# Side-chain requirements for a minibinder against a Gemmatimonadota phosphatase

A methionine on a surface helix marks the binding site on the target, a protein-tyrosine-phosphatase from Gemmatimonadota. With neighbouring leucines it forms a nonpolar patch, bordered by acidic residues and loops. The binder is an 82-residue helical minibinder. All structures and binding outcomes described here are computational predictions, and none has been measured.

Target sequence: MKVLFVCTGNTCRSPLAEAIARKISIERGLQEVEVASAGTSAWDGAPASDGALLVGMERNMDLSSHRAQSLDRDLVRDSDLILAMGPHHLERIEALGGSGKGFLLSDFASYGASVRPISDPIGAELDVYRATTDELEEEIRRAMDRIMAERSSGTT

Starting binder sequence: SERRRRNREMFGKIMLGRAPYLSEEYGVEGYEEELREIFSKDLTDDELLEEIEKAAERVYPEYPEVIRSAKNLARLYRQALA

Backbone model:
């Protein structure tokens, strides 16, 4: 199963989300879950932002090898589940053919109870990156719980 | 402490992982080699960060955005140690 996290630049929110999901997958023995990330307006090859790198360091998540990639039709087609940070990212996913597999992260994580976007911490102090990372970790744990529940109940 | 040692090790990976990107983007080599030398030394955190910033100024004097990124990473690293 391929899960794609999407933000704008693919330098902060979505690389952190990818790293968090990968860490949780390892913790839970979910080797069949593959994670990636992309940006709706990425500069291909750009490294993770400074704040993402440092908050990642604090959380024992190594983002030093991350390179930004642009969201395109091939990534959308090849992904099974696409989780967007905000509604404009979701609109782009849908425009690229991702209807039916694209969701806001908060929407998917809460089974529709919340549609709150993940705020962009770019350019801020480390405490803002910490707060965003806490929110991402909370939402992604819920999202992974749903993924596990749906996979164990069916393979059709 | 174990946390401080782990943080320095990861910070080294961050800085060394970025160096090839900077060399390709700006067409200037040497920063990765300087960083490897800096991280091989027995430096305090303040000395380490000063050497990293000086290395950025030596290798990328015409690219203030690279120097600013090195300073910003140093600032954020100090916040992570606090």

Helices 1 and 4 of the binder form the interface. The methionine, target M57, meets binder N7, M10 and Y77, while target L53 and L54 are covered by binder F11, I14, L76 and Y77. Target D50 hydrogen-bonds to binder S69 and N72, and target E125 pairs with binder R75.

Each candidate is made from the incumbent, the best design up to that point, and compared with it. All changes are to the binder.

## Helix 1, from the methionine to the target loops

Candidate 1 carries N7Y, and its predicted affinity stands far above that of the starting design. The asparagine rests against target M57 alone, whereas the tyrosine also reaches target E58. An aromatic ring offers a broad surface to the methionine and to the aliphatic stem of the glutamate, and this fuller coverage probably accounts for the gain. N7Y is carried forward in the new incumbent.

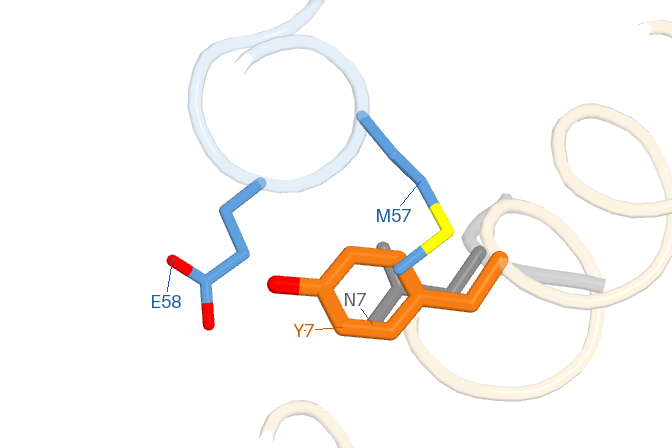
N7Y beside target M57 and E58, with the old side chain in gray, the new one in orange and target residues in blue. These views use one predicted model apiece and draw its polar contacts as dashes; a bond that most other predictions lack is treated as absent in the text.

Candidate 2 combines Y7D, G17N, K54R and A82Q. Judged against the incumbent, its modelled hold on the target is looser. Binder D7 still touches target M57 but no longer E58. Binder N17 keeps the backbone hydrogen bond to target R67 and adds hydrogen bonds to target S64 and S65, and binder K13 gains a salt bridge to target D62. Binder positions 54 and 82 make no lasting contact before or after. Replacing the ring with a negative charge near target E58 may outweigh the new polar contacts, although the changes cannot be judged separately. None is kept.

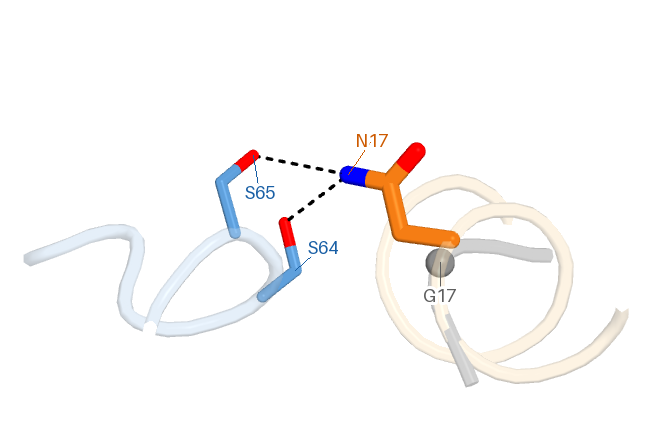
The G17N change with target S64 and S65.

For candidate 3, with F11L, K13I, I14P and Y21F, the computed strength of binding shrinks sharply. In the incumbent, binder F11 lies against target L54, binder I14 against target L53, and binder Y21 along the target loop from G45 to P47. Binder K13 only grazes target D62 and S64. The variant cannot be placed reliably on the target, so its contacts are unknown. Proline lacks the amide hydrogen needed within a helix, which makes I14P a plausible cause, but the other changes may contribute.

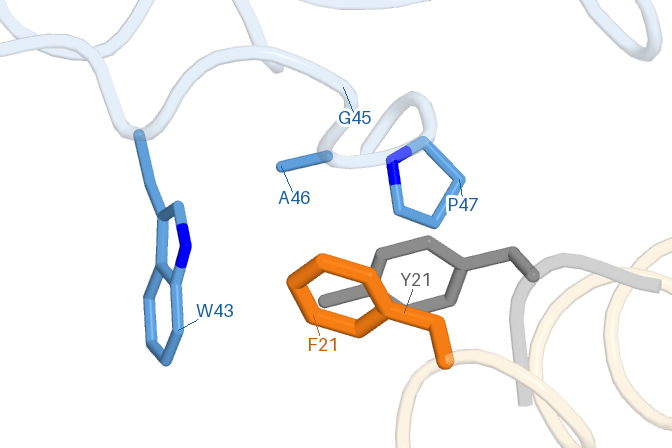
The Y21F change with target W43, G45, A46 and P47.

## The C-terminal part of helix 4

Predicted affinity after R75K, candidate 4, stands about level with that of the incumbent. Lysine forms a salt bridge with target E125 just as arginine does, which suggests that either positive side chain can serve here. The incumbent retains R75.

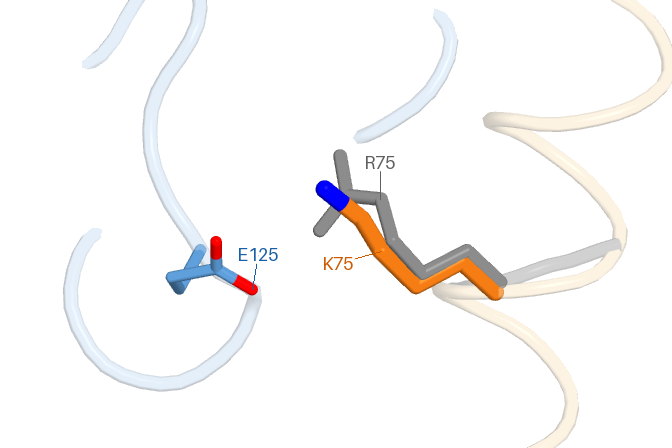
The R75K change with target E125.

Candidate 5 introduces Y77K, and its expected hold on the target is far looser than the incumbent's. The tyrosine covers target L54 and M57, while the lysine variant has no dependable bound model. The likely problem is that a flexible, charged side chain replaces a flat ring on a nonpolar patch, where its charge would be costly to shield from water. Y77 stays.

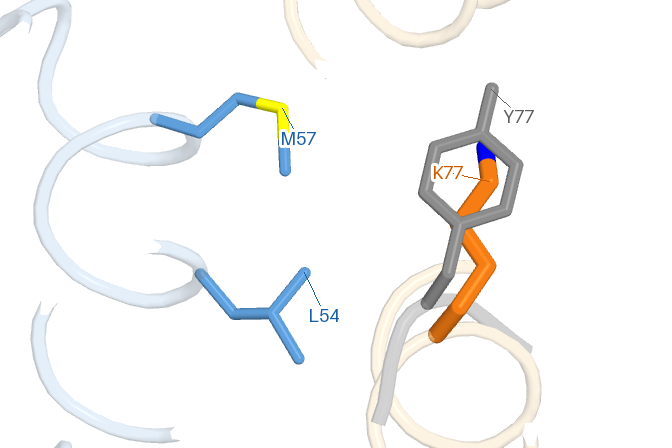
The Y77K change with target L54 and M57.

With A80R, candidate 6, the predicted strength of binding falls steeply. The alanine sits against target E58, so an arginine might seem well placed for a salt bridge, yet no convincing complex emerges. One reading is that the helices approach too closely here to admit a long side chain, whatever its charge. The change is dropped.

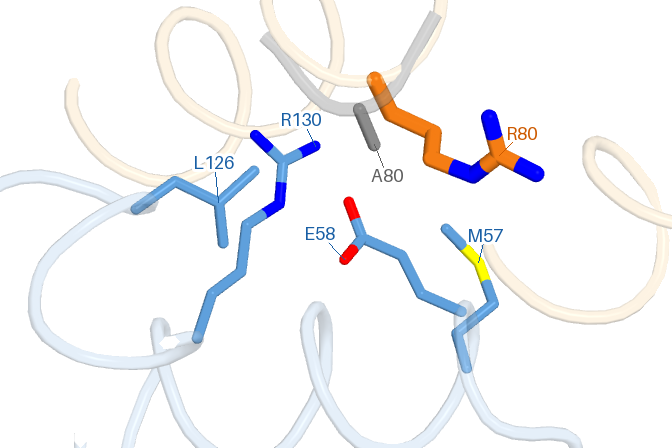
The A80R change with target M57, E58, L126 and R130.

## The rim of the interface

Candidate 7 carries R6Q, and its computed affinity stands below that of the incumbent. The arginine only brushes target M57 and N60, and the glutamine makes no persistent contact. Further along helix 1, binder I14 gains contact with target M57, but binder G17 loses its backbone hydrogen bond to target R67, and a salt bridge between binder R18 and target D50 disappears. The helix may settle differently, or the lost positive charge may matter near an acidic surface. The local contacts alone do not explain the result, and R6 is retained.

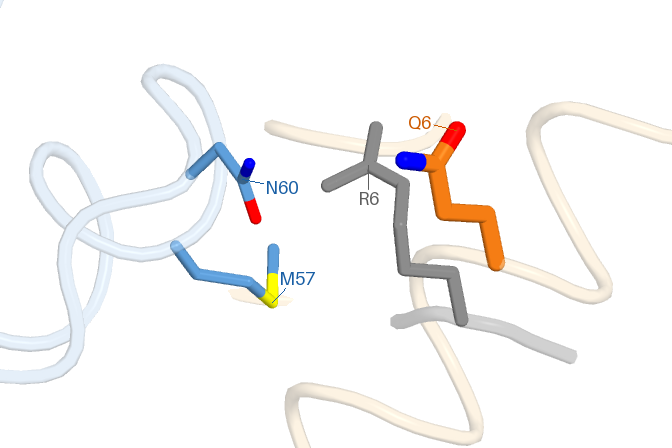
The R6Q change with target M57 and N60.

Candidate 8 combines K13V, N72K, R75Y and A80H. Compared with the incumbent, its modelled hold is much looser. Its position on the target is uncertain, so only the former contacts can be described. The changes remove the asparagine that hydrogen-bonds to target D50, the arginine paired with target E125 and a lysine that skims target D62 and S64. Histidine also adds bulk at binder position 80, consistent with the crowding proposed for A80R, though no single change can be blamed.

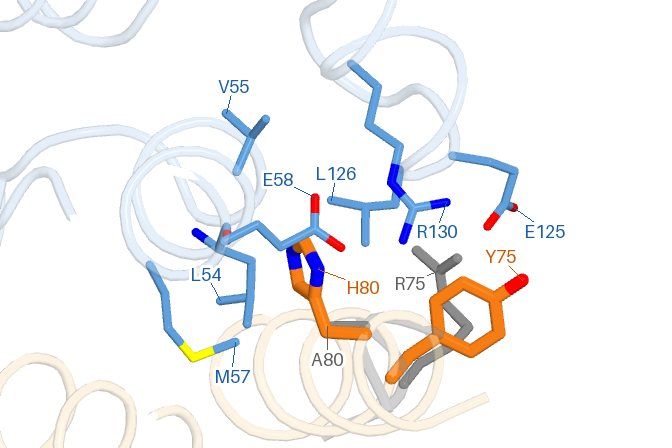
A80H and R75Y, with the variant laid onto the earlier design's pose, beside target L54, V55, M57, E58, E125, L126 and R130.

For candidate 9, with R18L, Y21E, R75N and Y77H, the expected strength of binding shrinks greatly. No reliable bound arrangement is found. The replaced arginines form salt bridges with target D50 and E125, and the replaced tyrosines cover the target's G45 to P47 loop and its L54 and M57 patch. The variant thus gives up aromatic surface and becomes more negative opposite an acidic site, and either effect could contribute. The incumbent is unchanged.

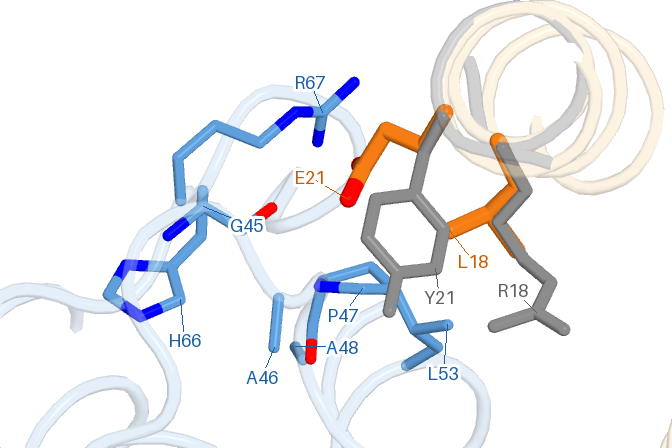
Y21E and R18L, with the variant laid onto the earlier design's pose, beside target G45, A46, P47, A48, L53, H66 and R67.

## Around target D50

Predicted affinity after L73Y, candidate 10, stands far below that of the incumbent. The leucine presses against target D50, close to where binder S69 and N72 hydrogen-bond to the same residue. The tyrosine variant yields no trustworthy complex. Its larger, rigid ring probably does not fit this closely packed region, and L73 is kept.

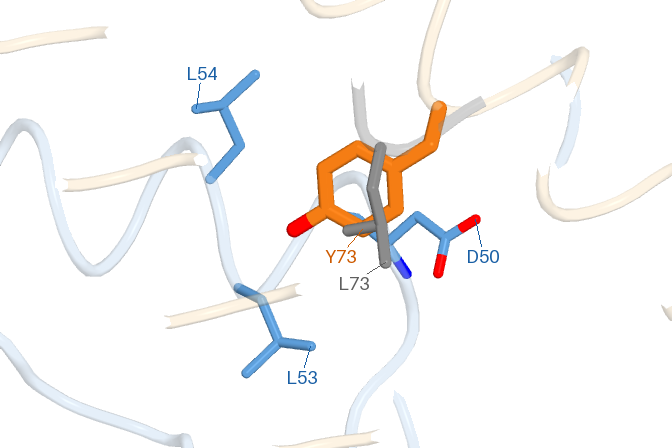
The L73Y change with target D50, L53 and L54.

Candidate 11 introduces R18S. Judged against the incumbent, its computed hold is neither clearly firmer nor looser. The arginine's salt bridge to target D50 is lost, and the serine forms no stable contact in its place. The bridge therefore appears to add little, perhaps because helix 4 already supplies polar partners for that aspartate. Its loss is also unlikely to explain the R6Q result by itself. R18 remains in the incumbent.

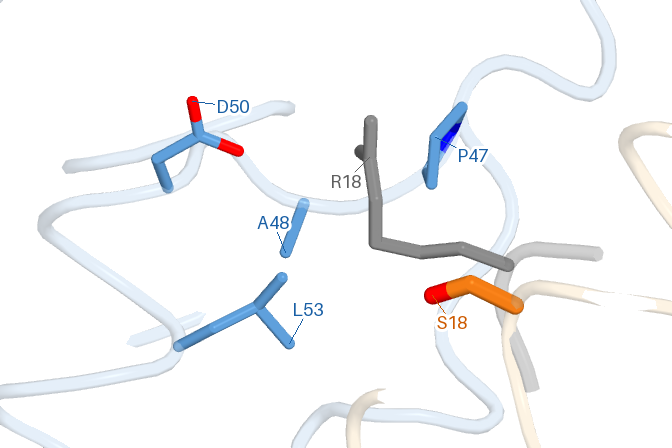
The R18S change with target P47, A48, D50 and L53.

For L73K, candidate 12, the modelled strength of binding drops sharply. The lysine still lies against target D50 and adds a salt bridge to it. Binder Y7 also gains a hydrogen bond to target E58, and binder R18 a contact with target P47. However, binder F11 separates from target L54, binder M10 loses a contact with target N60, and binder G17 loses its backbone bond to target R67. The new ion pair may not repay the cost of burying a charge and disturbing nearby packing. Together with L73Y, this rejected change suggests that the position suits a nonpolar side chain of moderate size.

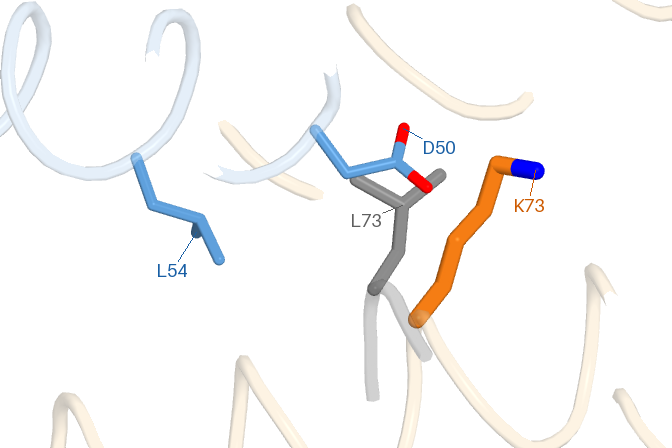
The L73K change with target D50 and L54.

## The middle of helix 1

Candidate 13 carries G17K, and its predicted affinity stands above that of the incumbent. Glycine offers only a backbone hydrogen bond to target R67. In place of that bond, the lysine lies along target S64 and hydrogen-bonds to target S65. Hydrogen bonds also appear between binder R6 and target N60, and between the backbone at binder Q79 and target R130. Lysine may help by reaching the loop, by favoring a helix more than glycine does, or through its charge. Asparagine reaches the same serines in candidate 2, but its effect there is obscured by the accompanying changes. G17K joins N7Y in the incumbent.

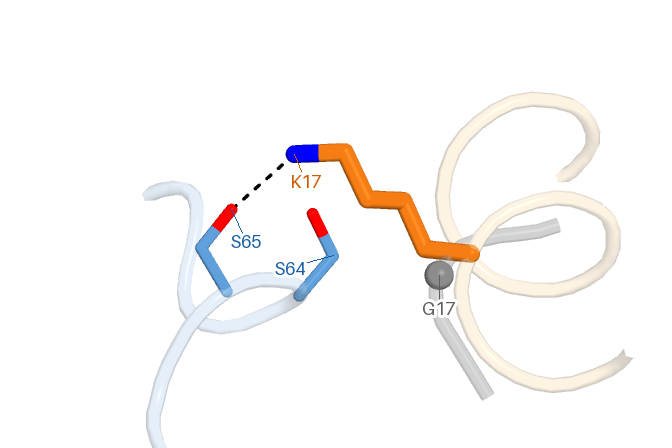
The G17K change with target S64 and S65.

Candidate 14 combines M10Q, L22D, E25V and E51R, and its expected hold on the target is firmer than the incumbent's. Binder Q10 preserves the contact with target M57 and hydrogen-bonds to target N60, which the methionine merely touches. Binder R6 shifts its hydrogen bond from target N60 to the backbone of target M57. Binder R18 gains contact with target P47 and a hydrogen bond to the backbone of target A48.

Glutamine seems suited to this boundary between nonpolar and polar surface, but it cannot be given sole credit. Binder positions 22, 25 and 51 have no sustained contact with the target in either design, yet they could affect the fold or its charge distribution. All four changes are carried forward.

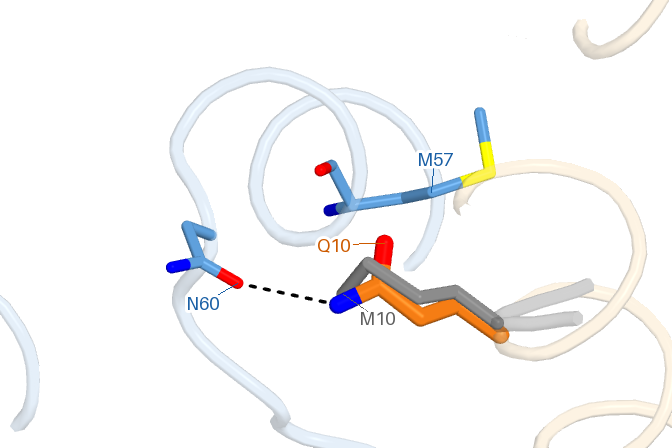
The M10Q change with target M57 and N60.

With I14M, candidate 15, the computed strength of binding shrinks. The isoleucine contacts target L53, while the methionine spreads across target L53, L54 and M57. Binder Y7 gains a hydrogen bond to target E58, binder K17 a salt bridge to target D62, and binder R18 a contact with target L53. In exchange, binder R6 and Q10 lose their hydrogen bonds to target M57 and N60, respectively, and binder K13 no longer rests against target D62. The longer, more flexible side chain may shift helix 1 away from a better fit, despite touching more of the target. I14 is retained.

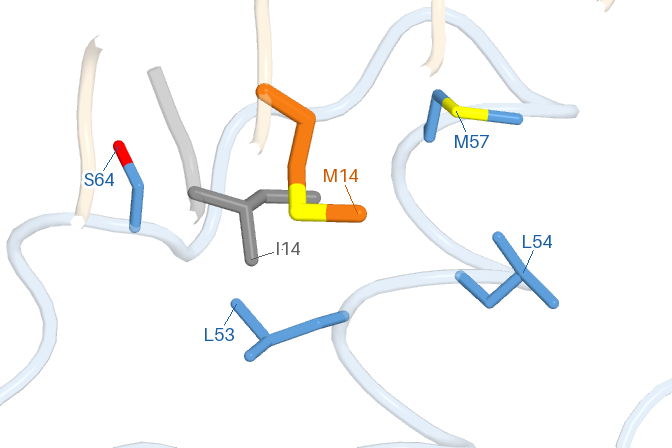
The I14M change with target L53, L54, M57 and S64.

Predicted affinity after F11K, candidate 16, stands far below that of the incumbent. The phenylalanine makes only glancing contact with target L54 and M57 in the incumbent, and the lysine variant cannot be positioned with confidence. Such light contact does not explain so large a loss. The ring may support the binder's own packing, or lysine may place a charge too near the nonpolar patch. The change is not kept.

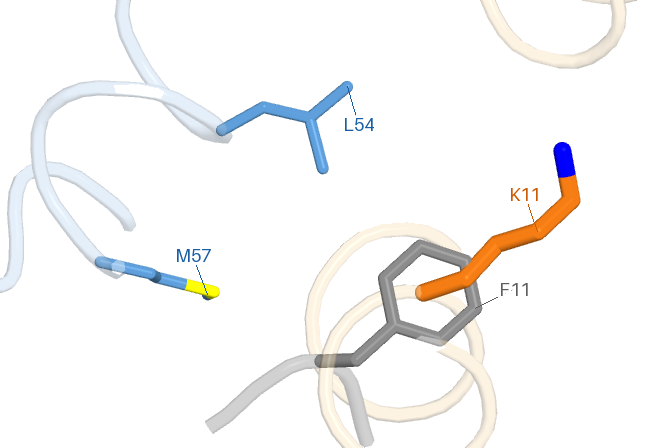
The F11K change with target L54 and M57.

## The interface as a whole

The best design overall is candidate 14, which carries N7Y, M10Q, G17K, L22D, E25V and E51R. Its predicted binding is far stronger than that of the starting design, and its interface is modelled with confidence.

Final binder sequence: SERRRRYREQFGKIMLKRAPYDSEVYGVEGYEEELREIFSKDLTDDELLERIEKAAERVYPEYPEVIRSAKNLARLYRQALA

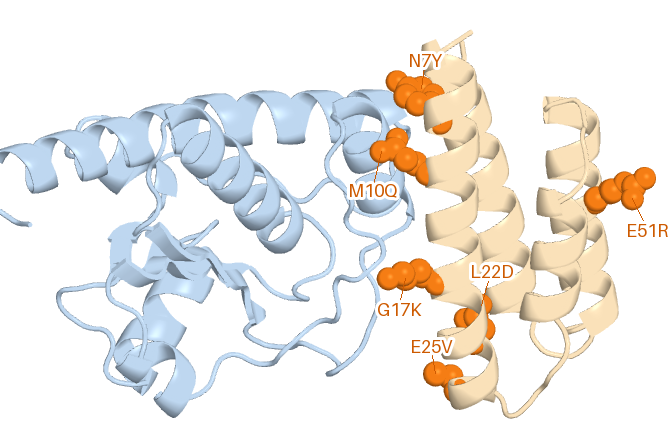
The whole final complex, with the target in pale blue, the binder in pale orange and the side chains that differ from the start as orange spheres.

The predictions favor a binder that covers target L53, L54 and M57 with aromatic and aliphatic side chains: tyrosine at positions 7 and 77, phenylalanine at 11 and isoleucine at 14. They also favor leucine at 73 against target D50 and a small residue at 80 against target E58. Binder Y21, S69, N72, L76 and Q79 contact the target in both the starting and final designs, although none is tested alone.

At the rim, the models prefer long polar or positive side chains. These include binder R6, K17 beside the target's serine loop and, as part of a combined change, Q10 beside target N60. Arginine and lysine serve about equally at binder position 75, and the salt bridge from binder R18 appears dispensable in the design where it is tested.

The predictions argue against lysine at binder positions 11, 73 and 77, against added bulk at 73 and 80, and against methionine at 14. Less directly, they disfavor proline within helix 1 and an acidic residue at position 7. Although the site is acidic, positive charge is expected to help at its edges, while its centre calls for nonpolar side chains that fit closely.